# Side-chain swaps in a minibinder against the flagellar protein FlgN

Target, FlgN from a Bdellovibrionales bacterium: MKPTTKDAYDKLILNLEDQVKIYRSLLEVVRKEKDILISANLDDLTENNKAKEAMLLKLRGLESSRIRYVAELAVSEGMPTESPRLVDLAIHFGGEVEDRLRNLHSVLELLLKRVQEYNQQNEGLVNSALEKITGAMNAIRDTLTEKPTYEKKGQMADQGAQSGQLVSREA

Starting binder, 73 residues: EEEEEEEEEEEEEDDNDYFSYIIEELAVKYNPSFKRYKKGLKFLRKFPDSIDDPDVSPEDILEMIDEILEALQ

The site is a long, mostly helical surface. The binder's second helix runs from target L108 and L112, past L56 and V126, toward L42 and I133, while its third helix lies against target L130 through L144. All structures and binding outcomes here are computational estimates, with no measurement behind them. Each step applies swaps to the running best, initially the starting binder, and is compared with it.

## Step 1: E13K + I22V + P58R

Binder E13 rests against target R85 and V87, I22 meets target L112 and Q116, and P58 grazes target L144.

The modelled interface is about as good as before, so the starting binder stays. K13 has no stable partner, V22 keeps both contacts, and R58 hydrogen-bonds to the backbone of target L144. Small effects may cancel.

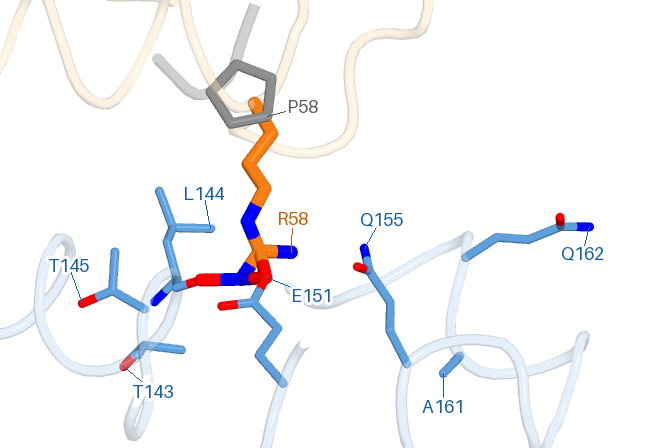
P58R near target L144 and T145, with the old side chain gray, the new one orange and target residues blue. These views use one predicted model apiece and draw its polar contacts as dashes; the text goes by what most predictions agree on, which may be fewer bonds.

## Step 2: L26Y + N31F

In the second helix, L26 sits against target L56, V115 and N119, while N31 brushes target E123.

Neither a gain nor a loss is predicted, and the swaps are dropped. The binder shifts, with Y26 meeting target K52 and L56 and hydrogen-bonding to N49; F31 only skims target E53. The new contacts may offset those lost by binder F19 and I23.

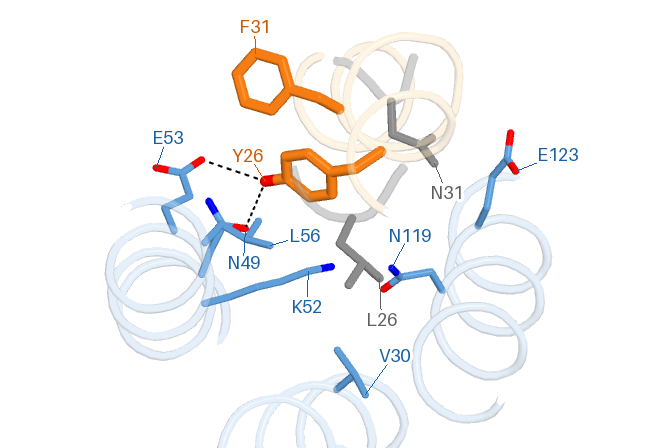
L26Y + N31F beside target N49, K52, E53 and L56.

## Step 3: E12L + L69A

E12, in the first helix, lightly contacts target H105 and E109. L69, in the third, lies on target T134 and M137.

The predicted loss is large. L12 has no lasting contact, and A69 merely grazes target R141. Alanine probably leaves a gap over the methionine, although E12L may contribute.

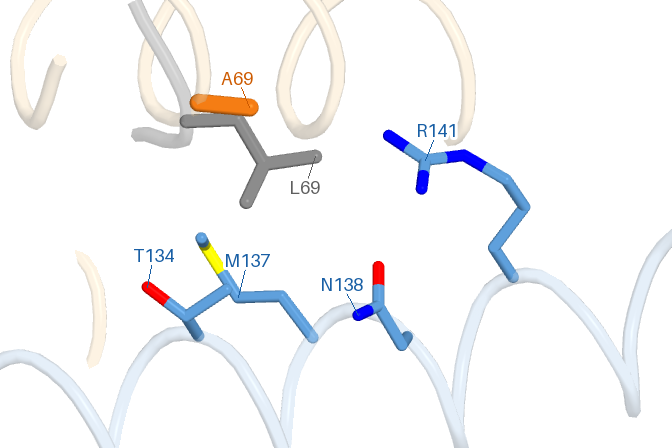
L69A with target T134, M137, N138 and R141.

## Step 4: E13T + D52I

Binder E13 touches target R85 and V87, whereas D52 has no regular target partner.

The modelled interface deteriorates. T13 scarcely reaches target R85, and I52 remains unengaged. Removing an acid beside an arginine could be costly, as could adding a nonpolar group with no target surface to cover.

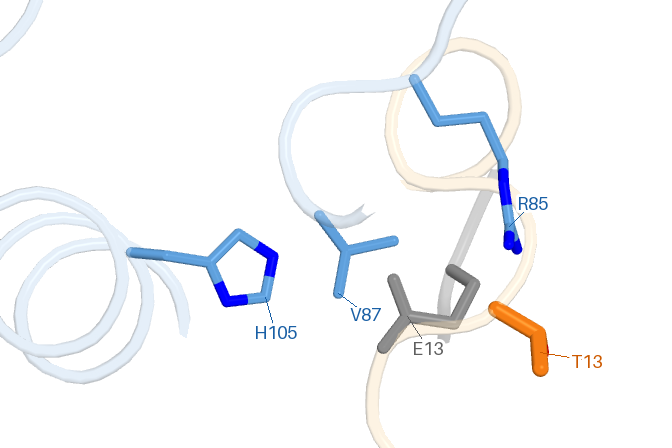
E13T near target R85, V87 and H105.

## Step 5: R45K + F47N + I65F

Binder R45 contacts target L42 and forms a salt bridge with target D43. Binder F47 and I65 share target M137 and I140, with I65 also reaching R141.

A large predicted loss follows. The binder cannot be placed reliably, so its new contacts are unknown. Polar asparagine and bulky phenylalanine may both disrupt the same hydrophobic cluster.

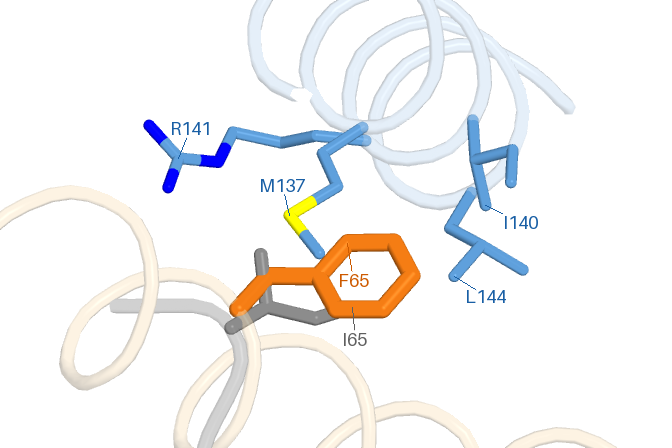
I65F with target M137, I140, R141 and L144.

## Step 6: F19L + L41T

Early in the second helix, F19 nestles among target E63, R66, L108 and L112. Farther along, L41 meets target L42.

The modelled interface deteriorates sharply, leaving no dependable binding arrangement. Both swaps reduce nonpolar surface, a plausible cause, but their effects cannot be separated.

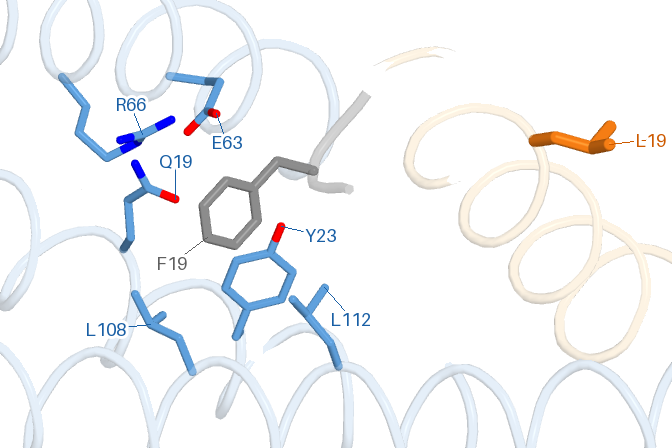
F19L, overlaid on the earlier design's pose, among target E63, R66, L108 and L112.

## Step 7: D15S + A27L

Loop residue D15 hydrogen-bonds to the backbone of target L86. A27, in the second helix, just reaches target L56.

This pair brings a predicted gain and becomes the running best. S15 gives up the hydrogen bond, but L27 spans target L56, L57 and R60. Leucine probably fills space that alanine leaves empty, though neither swap is tested alone.

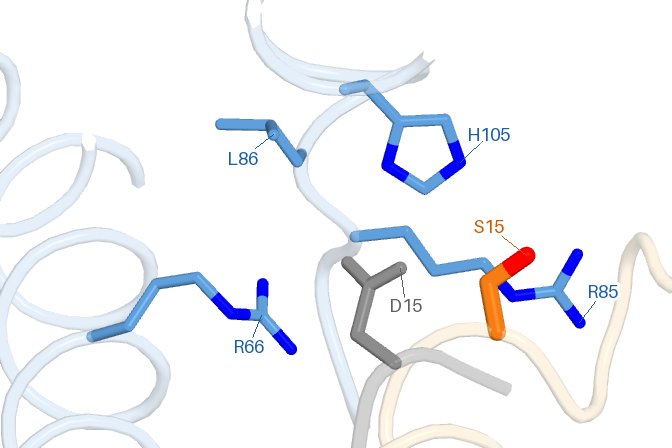
D15S near target R66, R85 and L86.

## Step 8: K35R + Y37L

Binder K35 has no persistent contact. Y37 occupies a hydrophobic patch formed by target L37, L45, V126, A129 and I133.

The result is a predicted loss. R35 stays unengaged, while the new leucine picks up target L130 but loses target L37 and I133. It seems too short to replace the ring.

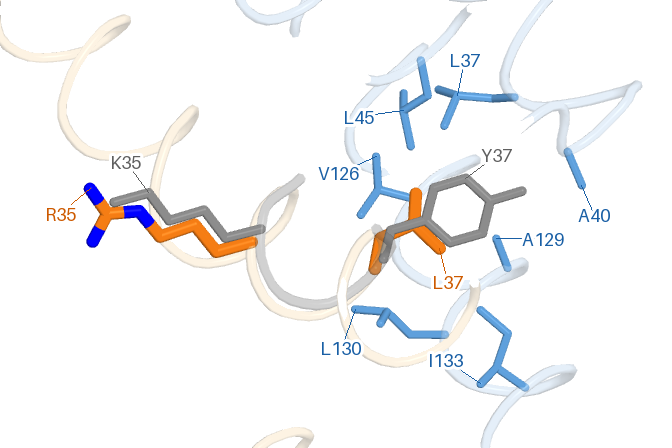
K35R + Y37L with target L37, L45, V126 and I133.

## Step 9: Y30S + Y37L

Binder Y30 hydrogen-bonds to target N49 and leans on K52 and E53. Binder Y37 covers the patch around target L45 and V126.

Again the modelled interface deteriorates. S30 only brushes target N49 and K52, and the leucine misses target L37, A129 and I133. Two losses sharing Y37L cast suspicion on that swap.

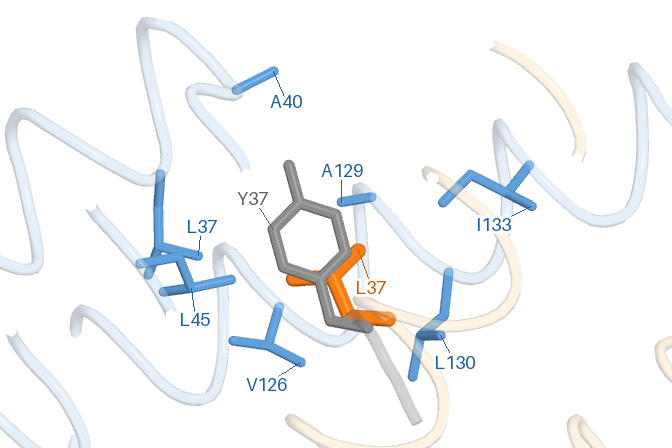
Y37L among target L37, L45, V126 and L130.

## Step 10: S20H + Y30S + S33L

Binder S20 grazes target E63 and I67, Y30 hydrogen-bonds to target N49, and S33 does so to target E123.

The modelled interface improves, and all three swaps join D15S + A27L in the running best. L33 lies across target E123, V126 and N127, S30 hydrogen-bonds to target N119 and E123, and H20 hardly touches target E63. Binder K35 also gains a salt bridge to target E53. Plausibly, leucine adds packing while serine takes over the polar role, which would make the value of Y30S depend on its neighbours.

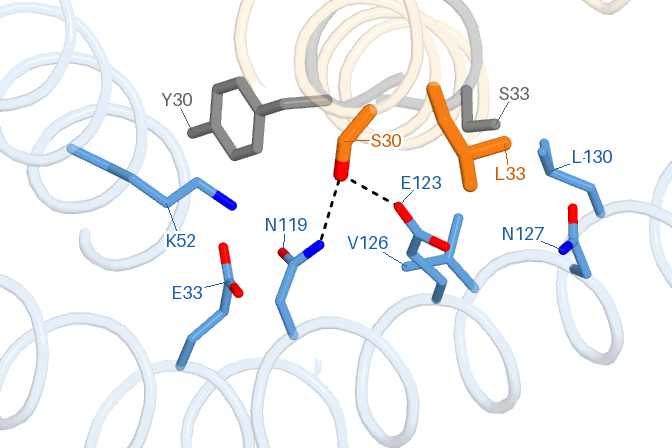
Y30S + S33L beside target N119, E123, V126 and N127.

## Step 11: Y18F + H20Y + Y37F

Binder Y18 rests on target L112, H20 skims target E63, and Y37 contacts target L37, L45, V126, A129 and L130.

A loss is predicted. Both phenylalanines keep the tyrosines' partners, and Y20 settles against target R60 and E63. These contacts do not explain the result, although binder L33 and F43 lose some packing elsewhere.

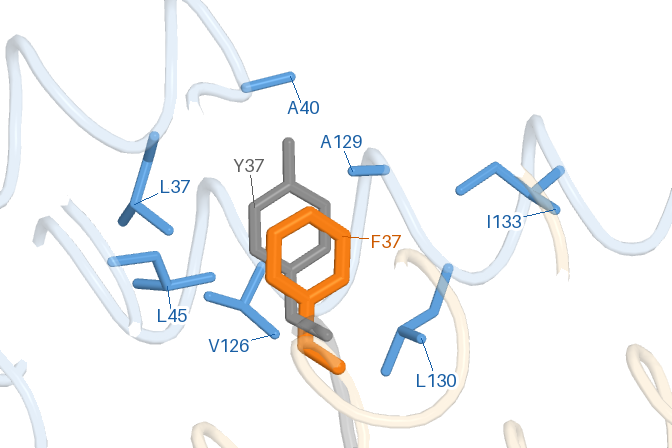
Y37F among target L37, L45, V126, A129 and L130.

## Step 12: E24D + L26K

Binder E24 forms a salt bridge with target R60, and L26 presses against target L56 and N119.

The modelled interface deteriorates severely. D24 preserves the bridge, but K26 loses the packing and offers only a hydrogen bond from its backbone to target N119. A charge beside target L56 is the likelier problem, since uncharged tyrosine appears tolerable here in step 2.

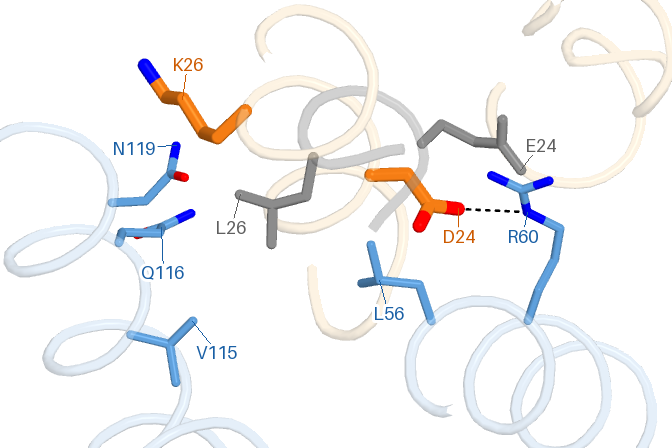
E24D + L26K near target L56, R60 and N119.

## Step 13: N16K + Y37V + K38Q

Binder N16 loosely borders target E63, R66, I67 and the S83–R85 loop. Y37 fills its hydrophobic patch, and K38 lies along target L42 and T46.

The combination gives a predicted loss. K16 only grazes target S83, Q38 adds a hydrogen bond to target N49, and V37 falls short of target L37. As with leucine, reduced reach may be responsible.

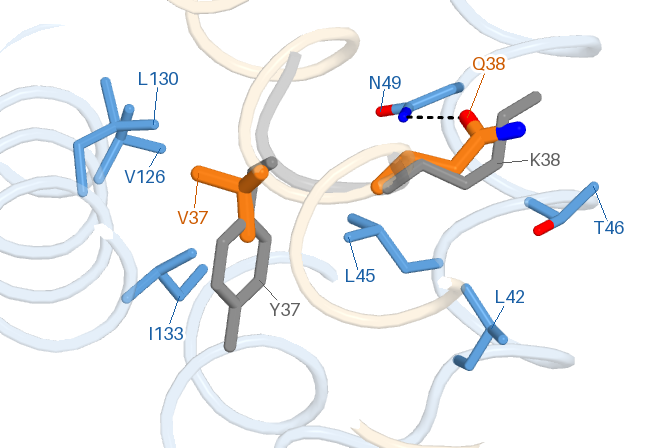
Y37V + K38Q with target L45, T46, N49 and V126.

## Step 14: N16V + L69Y

Binder N16 makes only glancing contacts, while L69 fits against target T134, M137 and N138.

Here the predicted loss is large. V16 remains peripheral. Y69 reaches target R141 and hydrogen-bonds to N138, yet binder F47 loses target M137 and binder L72 loses target I133. The bigger ring may disturb neighbouring packing; together with step 3, this suggests a space sized for leucine.

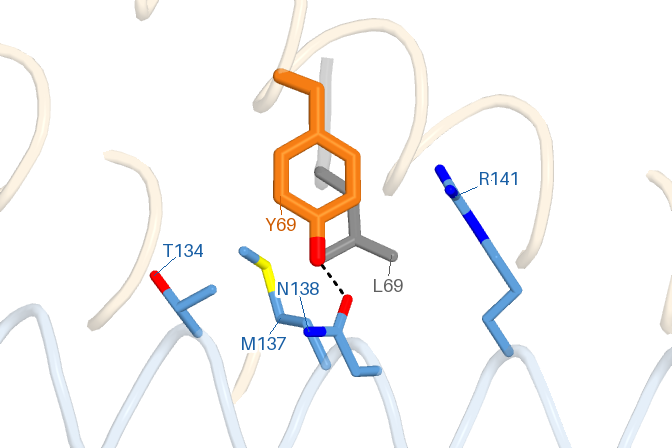
L69Y beside target T134, M137, N138 and R141.

## Step 15: I23F + K42E

Binder I23 tucks against target L59 and R60, and K42 touches target L42.

The modelled interface deteriorates greatly. E42 retains its contact, but F23 finds no stable partner, the binder shifts, and its F19 leaves target H105, L108 and E109. The ring may not fit where isoleucine does.

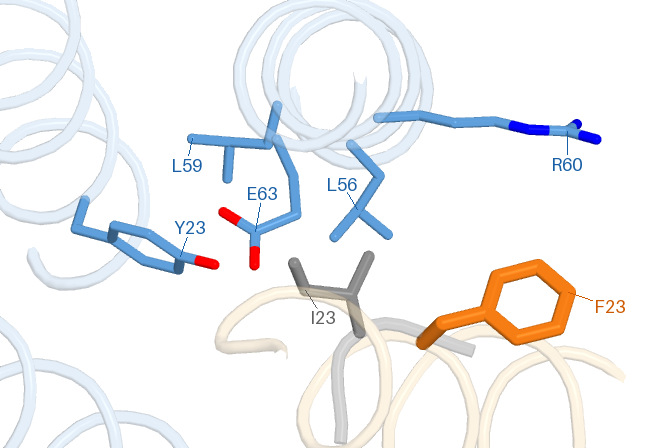
I23F near target L56, L59, R60 and E63.

## Step 16: F19Y + F34Y + K35R

Binder F19 contacts target E63, H105, L108, E109 and L112. F34 meets target E33, N122, E123 and V126, and K35 pairs with target E53.

These swaps produce a predicted loss. Y19 and Y34 hydrogen-bond to target H105 and E33 respectively, while R35 loses the salt bridge. The new bonds may not repay that loss plus the cost of stripping water from the hydroxyls.

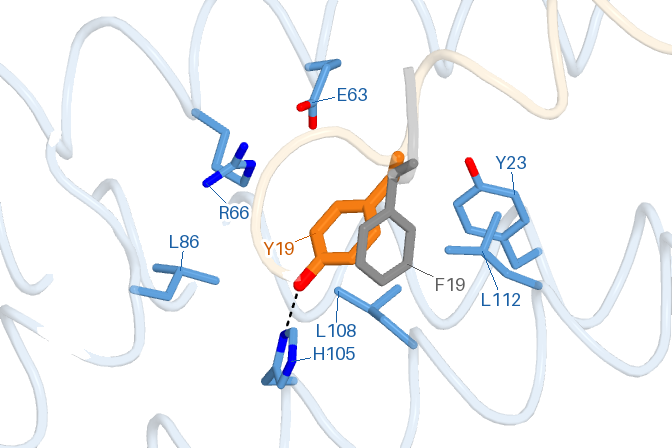
F19Y among target E63, R66, H105, L108 and L112.

## Step 17: L27Y + L62I + D66L

Binder L27 covers target L56, L57 and R60. In the third helix, L62 meets target R141, L144 and T145, and D66 forms a salt bridge with R141.

A large loss is predicted. In a shifted pose, Y27 only brushes target L56, I62 keeps just target L144, and L66 cannot pair with the arginine. Poorer fit on both helices probably contributes.

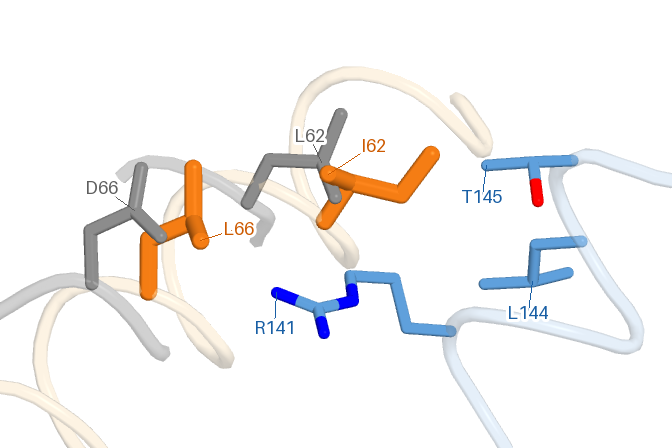
L62I + D66L with target R141, L144 and T145.

## Step 18: K38P + G40A + R45F

Binder K38 contacts target L42 and T46, G40 grazes target I133, and R45 rests on target L42.

The modelled interface deteriorates. P38 and F45 make only faint contacts, and A40 makes none consistently. Proline, lacking a backbone amide hydrogen, may also strain the second helix.

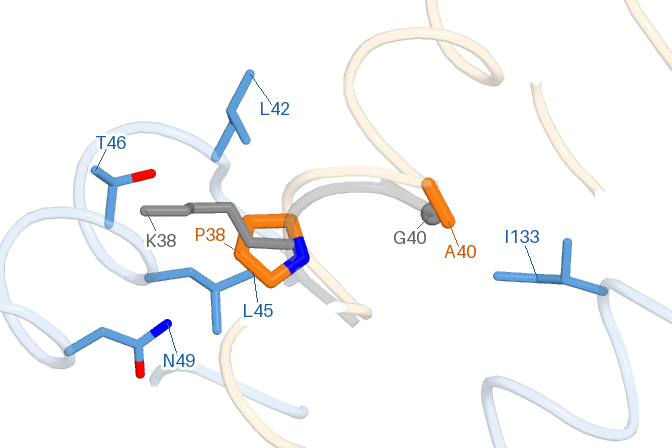
K38P + G40A near target L42, T46 and I133.

## The resulting design

The best design overall comes from step 10 and carries D15S + S20H + A27L + Y30S + S33L. It shows a predicted gain over the start, with a confidently modelled interface.

Final sequence: EEEEEEEEEEEEEDSNDYFHYIIEELLVKSNPLFKRYKKGLKFLRKFPDSIDDPDVSPEDILEMIDEILEALQ

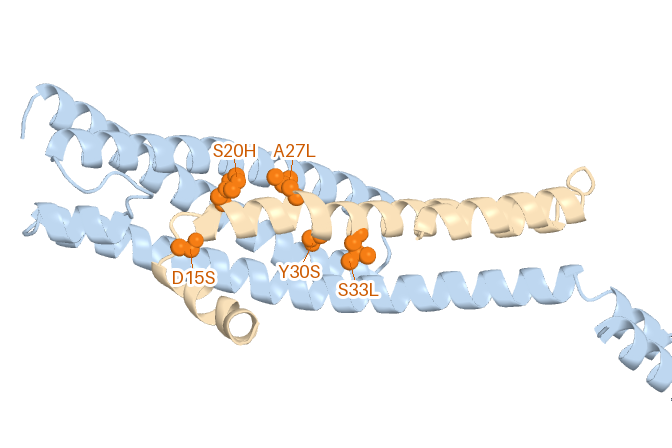
The final complex, with the target pale blue, the binder pale orange and side chains that differ from the start as orange spheres.

## What FlgN wants from a binder

The predictions favor a long stripe of closely fitted hydrophobic side chains, although grouped swaps make each position's role an inference. On the binder's second helix, that means phenylalanine at 19 against target L108 and L112, isoleucine at 23 against target L59, and leucines at 26 and 27 around target L56. Binder L33, F34 and Y37 surround target V126, and every variant replacing that tyrosine shows a predicted loss. Binder F47, I65 and L69 continue the stripe over target M137.

Polar side chains appear useful where they have partners: binder S30 with target N119 and E123, and binder E24, K35 and D66 in salt bridges with target R60, E53 and R141 respectively.

The predictions disfavor combinations that put a charge at binder position 26, aromatic rings at 23, 27, 65 or 69, smaller residues at 19, 37 or 69, or proline within the second helix. An added hydrogen bond does not ensure a predicted gain, especially when existing packing or a salt bridge is lost with it.